A phenylalanine on a loop of the target sat ringed by side chains from the binder, and it makes a good landmark for this site. The target was a DUF2141 domain-containing protein from Gammaproteobacteria, and the binder was a helical miniprotein of 85 residues. Every structure and binding effect you will meet here was computed, and none was measured.

The target sequence: MKFLVTIAISLTCSATLAADLTIKITNVEETTGTIYIAIWKDETNWPAGEPWRGYTTAVQAPETNYTLDIEEGIYAVSVFQDLNGNAKLDRNAIGLPREPYGISNDAPARFGPPKWQKMTFRVGAEGYTAELKLR

The starting binder: DKRFADAFFQFWFQQLSDDYLVKKILRASKSKDKKIRKLAKKALKLYKQLMKLYRKLEKNPDRKERRKFWKLYRKFQDLLEKLFA

Structure prediction before any mutation:
């Protein structure tokens, strides 16, 4: 007879407001490699510094979803698909496929990293779905 | 996380090293339009500075130099937006 030990740890109800953030990555064509997800919280770290949080997830086509608990607030997200699993890119881009990437709000990245103000979104008590189209 | 910062730096540099973009800037530097030529020549100068910084960072990654690179890169990006908008 197995005893069920229910440890009811009543953690102090945090005043922090937790909500669901779903990162919905669309237009996924290749299922190889790993998707890298960077969550940014502070403009002074974009793009040169470290993201506030980083995650990896398996690739699913045509859409990859990743859901996490996060405090309410203002964030930005960037993702890329590391096709070869080395997290490195060839300096000589001619003739090699560009690795797919996505940015929150589909902020334009024509000539490099988008400006912070175009990437931000607010996570409220109702949660948020950040839809990012790989391109 | 240093791993994520390095990965995103390498990714964004790949966007900069597009030879098609360099050929477009070179072509613009020979435009009949004096304003276009001036912007393109300034962009080429920034591009050369960026490539020099990148080669240093490739050999010796450094957070301070990475910030210097991106500060200069923003100026280059702004020029390209004016040039090819």
């Amino acid at each position: 007879m197995k005893f069920l030990v229910t440890i009811a740890i009543s953690l102090t109800c945090s005043a922090t407001l937790a909500a669901d953030l779903t990162i919905k990555i669309t237009n996924v064509e290749e299922t190889t490699g790993t998707i890298y997800i960077a969550i940014w919280k502070d403009e002074t770290n974009w793009p040169a510094g470290e993201p506030w949080r980083g995650y990896t997830t398996a690739v699913q086509a045509p859409e990859t979803n990743y859901t996490l608990d996060i405090e309410e607030g203002i964030y930005a997200v960037s993702v890329f698909q590391d096709l070869n699993g080395n997290a490195k890119l060839d300096r000589n881009a001619i003739g090699l496929p560009r690795e797919p990437y996505g940015i929150s709000n589909d902020a334009p990245a024509r000539f490099g990293p988008p400006k912070w103000q175009k990437m931000t979104f607010r996570v409220g008590a109702e949660g948020y779905t950040a839809e990012l189209k790989l391109r | 996380d240093k791993r994520f910062a390095d990965a995103f730096f390498q990714f964004w540099f790949q966007q900069l090293s597009d030879d098609y973009l360099v050929k477009k800037i070179l072509r613009a530097s020979k435009s009949k339009d004096k304003k276009i030529r001036k912007l393109a020549k300034k962009a080429l100068k920034l591009y050369k500075q960026l490539m020099k910084l990148y080669r240093k960072l490739e050999k010796n990654p450094d957070r301070k130099e990475r910030r210097k690179f991106w500060k200069l890169y923003r100026k280059f990006q702004d020029l390209l937006e004016k040039l090819f908008a």

Our landmark was the target's F111. The binder's fourth helix lay along that loop, while its first helix reached across neighbouring strands and loops. Each mutant was made from the best design so far, which I'll call the reference. Mutations always belong to the binder.

We began with D1S, where the aspartate only grazed the target's E50 and P51. The interface was predicted to become neither stronger nor weaker. Serine grazed the same residues, suggesting that this end of the chain contributed little, and the reference stayed.

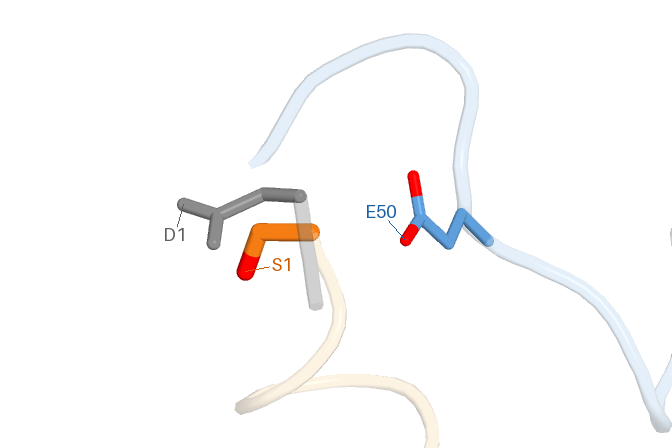
D1S near the target's E50, with the old side chain gray, the new one orange and target residues blue. The close-ups each come from a single predicted structure, whose polar contacts are dashed; the discussion ignores those that don't recur across predictions.

Next came F4T with F13K. F4 lay against the target's Y36, I37, P51 and G54, and F13 against its R91. In the model, the binder appeared to bind just as tightly. Threonine touched the target's A38 and P51, and lysine found no steady partner. The contacts don't explain why losing those rings cost nothing, and neither mutation was kept.

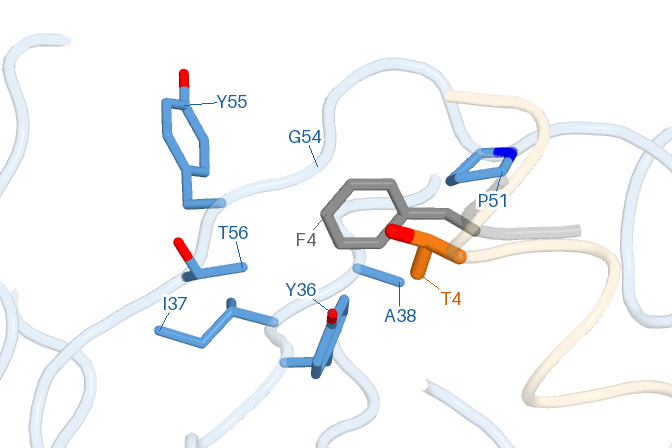
F4T among the target's Y36, I37, A38, P51 and G54.

Then we had F11I with W70F. F11 rested on the target's L89 and Y101, and W70 on its P47, A48 and P113. The predicted effect on binding was a large improvement. Isoleucine met the target's F80 and Y101, phenylalanine kept the tryptophan's partners, and the binder's Q15 gained a hydrogen bond to Y101. Smaller hydrophobic groups may have let the helices settle closer, though neither mutation could take sole credit. This became the reference.

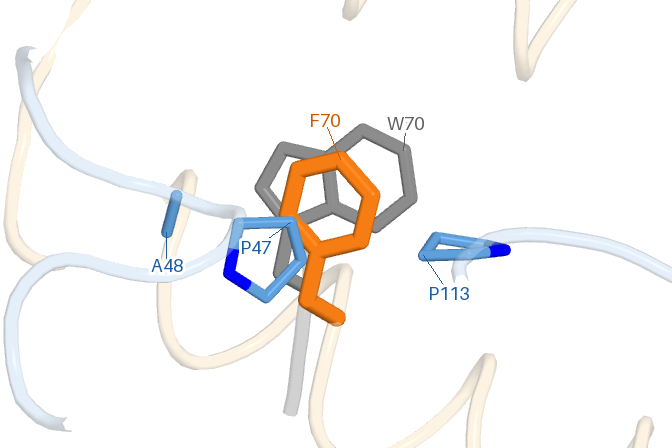
W70F beside the target's P47, A48 and P113.

Q14N came with Q77D. Q14 brushed the target's R98 and E99, while Q77 lay on its F111 and G112 and hydrogen-bonded to the loop's backbone. The modelled interface became far weaker, with no reliable pose, and the pair was dropped. Aspartate is shorter than glutamine and cannot donate a hydrogen bond to a backbone carbonyl, which offers one possible reason.

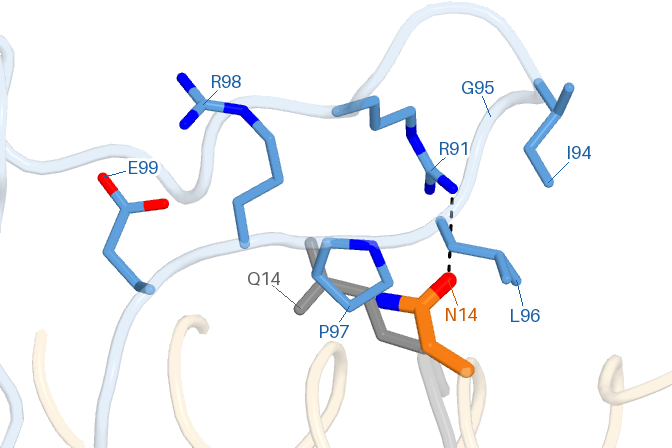
Q14N near the target's R98 and E99.

Now consider A5I with F8N. A5 touched the target's E50, and F8 its S78, V79 and F80. The binder was predicted to bind more tightly. Isoleucine covered the target's G49 as well as E50, and asparagine hydrogen-bonded to the backbone of its P47. Together they plausibly gripped that loop better, and both went into the reference.

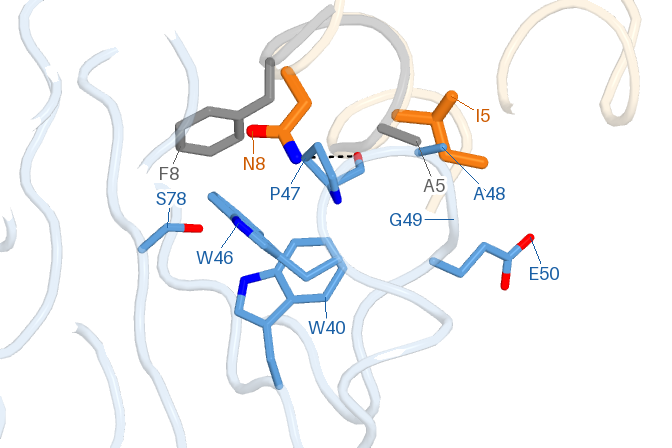
F8N and A5I along the target's P47, A48, G49 and E50.

F4I was then paired with W12F. F4 spanned the target's surface around Y36, P51 and F80, and W12 nestled among its W46, Y101, A109 and G112 to P114. The computed effect was neutral. Isoleucine shifted to the target's A38, W40 and P51, while phenylalanine kept the tryptophan's partners, so a smaller ring could apparently serve here. The reference stood.

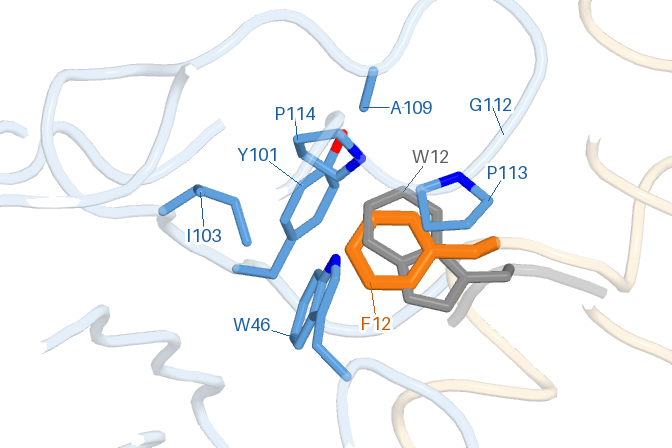
W12F among the target's W46, Y101, A109 and P113.

What about F4I alone, replacing the ring that covered the target's Y36, I37 and G54? The interface was predicted to weaken, and the mutation was left behind. Isoleucine again touched the target's A38, W40 and P51. Reduced coverage of the strands might be responsible, but the earlier neutral pairs, including the one with threonine, make that uncertain.

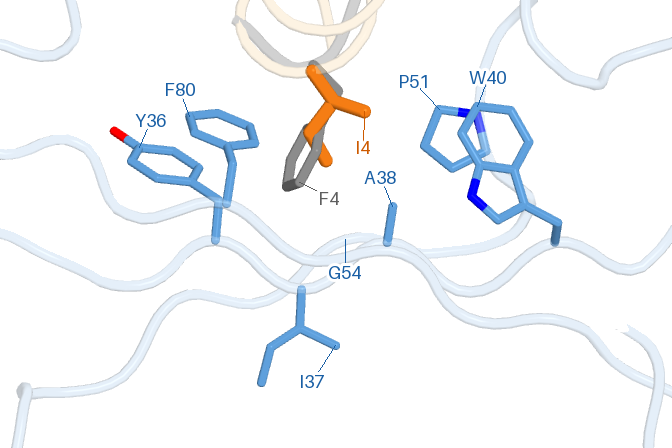
F4I among the target's Y36, I37, A38, W40 and P51.

I11V came with F70L. I11 touched the target's Y101, and F70 its P47, A48 and P113. In the model, the binder held on far less tightly, so the reference stayed. Valine still reached the target's Y101, along with F80, but leucine kept only P47. I suspect that bridging the two prolines took an aromatic ring, though valine may have shared the blame.

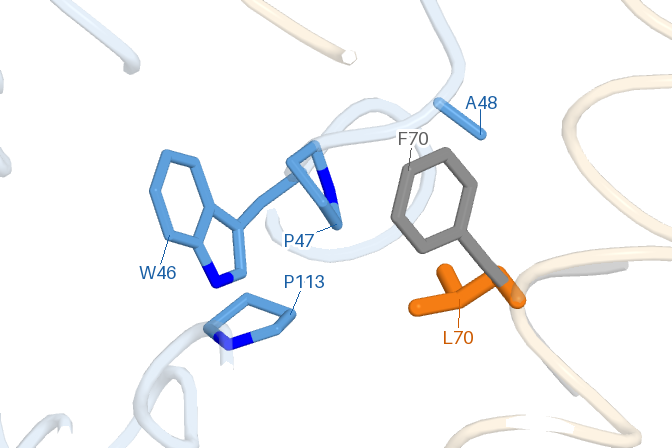
F70L beside the target's P47, A48 and P113.

W12H changed the tryptophan lodged between the target's W46 and the loop carrying P113. The predicted effect was a reduction in binding, and it was not kept. Histidine retained only the target's P113. Its ring was probably too small and polar to fill this largely nonpolar pocket.

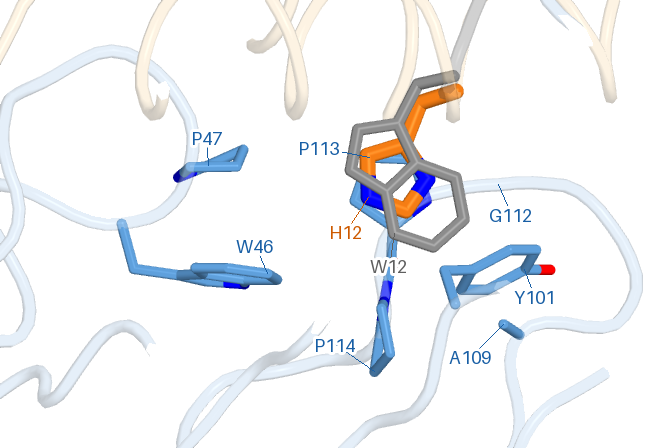
W12H among the target's W46, Y101 and P113.

R3I was combined with W12L. R3 leaned on the target's Y36, and W12 filled the pocket we just saw. The computed interface became far weaker, and both were dropped. Isoleucine touched the target's Y36 and A87, but leucine held only P113. If that loss was the cause, being hydrophobic was not enough without a broad, flat face.

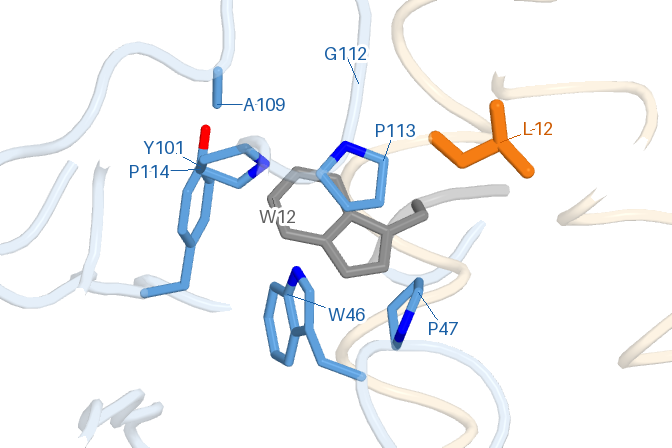
W12L among the target's W46, Y101 and P113.

W12D put a carboxylate where the tryptophan had met the target's W46 and prolines. The binder was predicted to bind far less tightly, and no trustworthy pose emerged. A short, charged group would leave the pocket empty and be costly to bury. Tryptophan stayed.

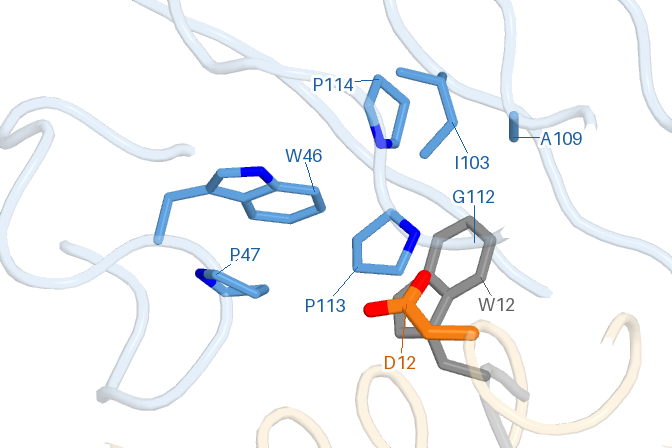
W12D near the target's W46, A109 and P113.

Then came A7T with F70K. A7 touched the target's F80, and F70 spanned its P47 and P113. The predicted effect was a large reduction, without a dependable pose, so neither was kept. A flexible, charged lysine seems a poor substitute for a ring against prolines, although threonine's part could not be separated.

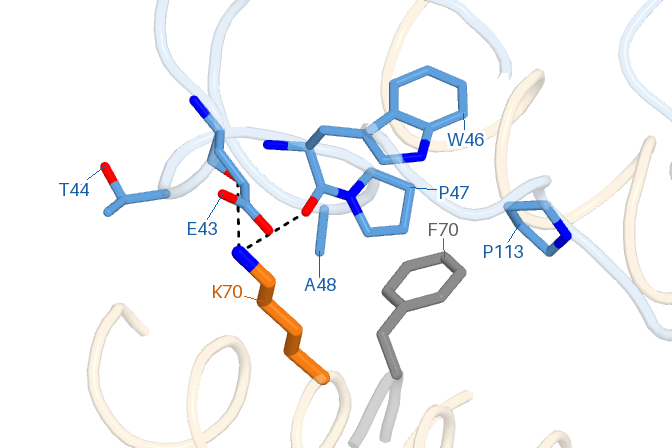
F70K near the target's P47, A48 and P113.

W12M was paired with D18E. W12 occupied its pocket by the target's W46, while D18 had no lasting partner. The modelled interface became far weaker, leaving the reference in place. The pose shifted, methionine kept only the target's P113, and glutamate made no steady contact. Like leucine, methionine probably lacked the shape to fill the pocket.

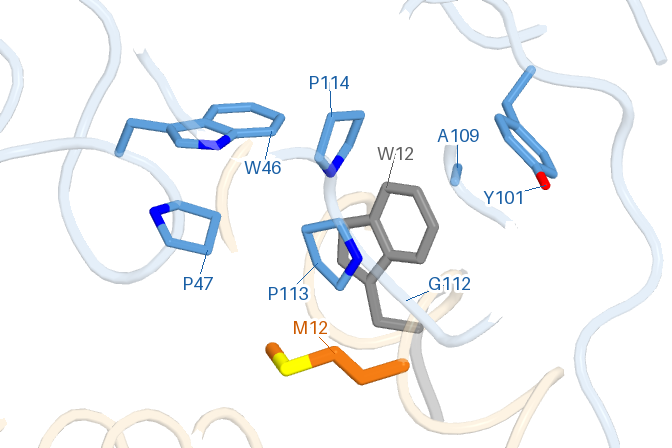
W12M among the target's W46, Y101 and P113.

F70E came with R74G. F70 covered the target's P47, A48 and P113, while R74 hydrogen-bonded to the backbone of its P113 and P114 and touched K115. Predicted binding was far less tight, and the pair was dropped. Glutamate kept only the target's P47, and glycine had no steady contact. Both positions let go of the P113 loop, and glycine may also have loosened the helix.

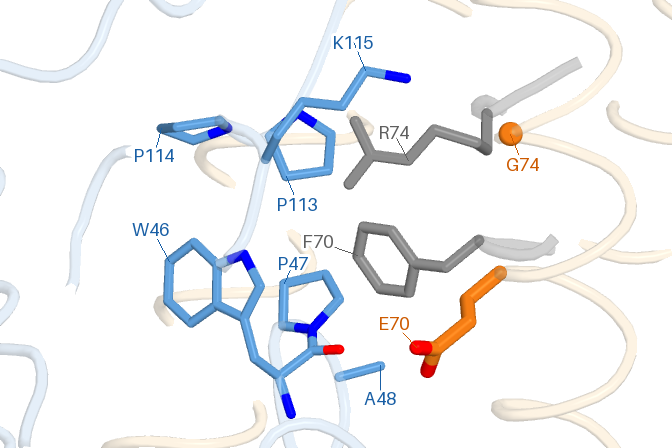
F70E and R74G beside the target's P47, P113, P114 and K115.

A7V enlarged the alanine that touched the target's F80. The computed effect was neutral. Valine added the target's A87, apparently fitting without offering much, and the reference kept its alanine.

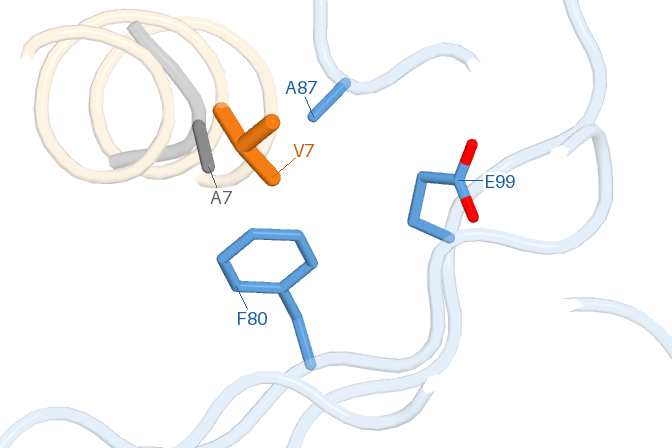
A7V beside the target's F80 and A87.

Q15I replaced a glutamine that hydrogen-bonded to the backbone of the target's A109. The interface was predicted to become stronger. Isoleucine lay against the target's Y101 and F111, and the binder's Y73 regained a hydrogen bond to the F111 backbone. Nonpolar contact with those rings was evidently worth more than glutamine's bond. This became the reference.

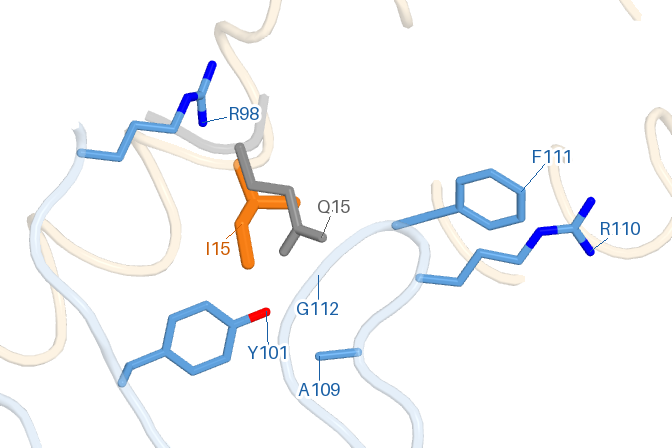
Q15I among the target's Y101, A109 and F111.

On that background, F4I and W12F returned. F4 covered the target's Y36, I37 and G54, and W12 now reached its I103 too. This time the modelled binder appeared to bind less tightly. Isoleucine shifted as before, but phenylalanine missed the target's Y101, I103 and A109. The tolerance seen earlier seemed to depend on the neighbours, and the reference stood.

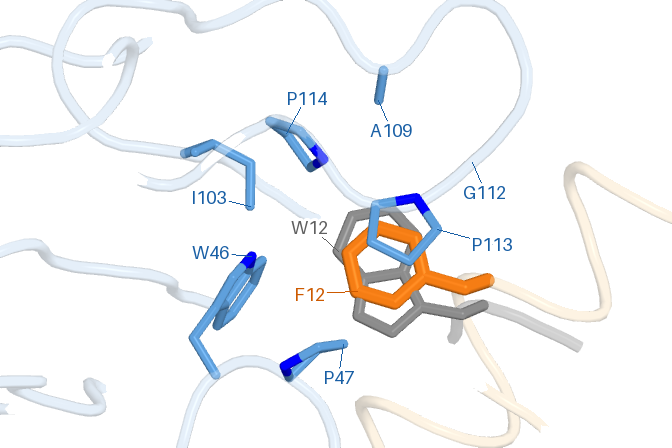
W12F among the target's W46, I103, A109 and P113.

N8Y came with Y73I. N8 hydrogen-bonded to the backbone of the target's P47, while Y73 lay along its F111 to P113 and bonded to the F111 backbone. The predicted effect was a large reduction, so neither was kept. Tyrosine made plenty of contacts around the target's S78 to F80, but isoleucine scarcely reached the loop. The new contacts apparently could not repay what the two positions had lost.

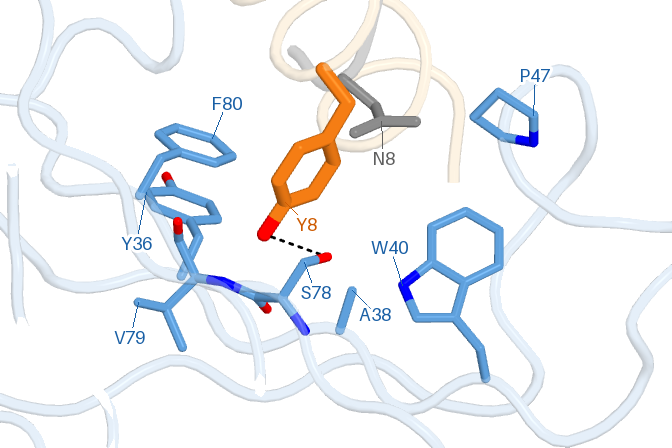
N8Y among the target's P47, S78, V79 and F80.

A7L was combined with L80W. A7 touched the target's F80, and the binder's L80 touched the target's F111. The interface was predicted to weaken, and the pair was dropped. The new leucine added the target's Y36 and A87, and tryptophan stayed on F111, but the binder lost the Y73 hydrogen bond and the salt bridge from E81 to the target's R110. Extra bulk may have disturbed the fit.

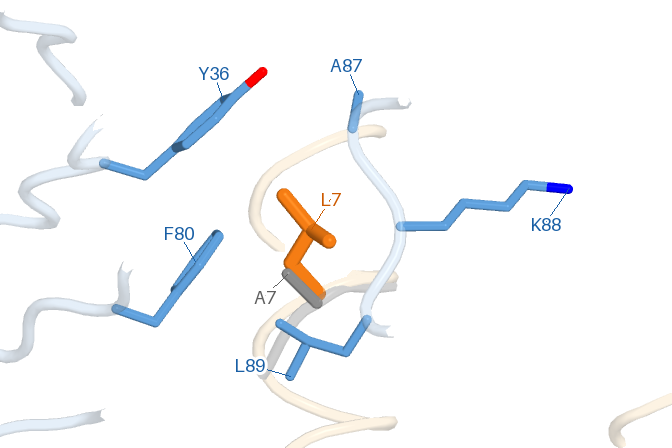
A7L beside the target's Y36, F80 and A87.

The best design was therefore the reference carrying A5I, F8N, F11I, Q15I and W70F. It had a confidently modelled interface and was predicted to bind far better than the start.

Its sequence: DKRFIDANFQIWFQILSDDYLVKKILRASKSKDKKIRKLAKKALKLYKQLMKLYRKLEKNPDRKERRKFFKLYRKFQDLLEKLFA

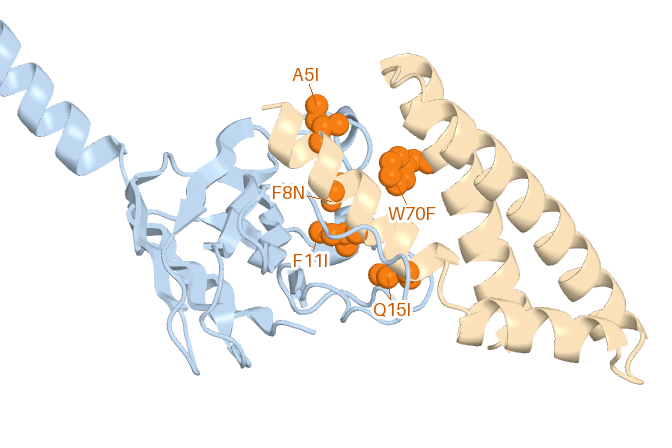
The final complex, with the target pale blue, the binder pale orange and the side chains that differ from the start as orange spheres.

So what did this target want? The predictions favored a large aromatic at binder position 12, most reliably tryptophan, in the pocket by the target's W46, and phenylalanine at 70 across its P47 and P113. They favored isoleucine at 15, against the target's Y101 and F111. On the evidence of paired mutations, they also favored isoleucine at 5 and 11 and asparagine at 8, with phenylalanine the safer choice at 4. The binder's Y73, R74 and Q77 supplied hydrogen bonds to the backbone of our landmark loop and looked worth preserving.

The predictions argued against charged or nonaromatic side chains at 12 and 70, and against shortening those hydrogen-bonding residues, though much of that evidence came from pairs. Extra bulk at 7 and 80 brought no predicted gain, even where it added contacts.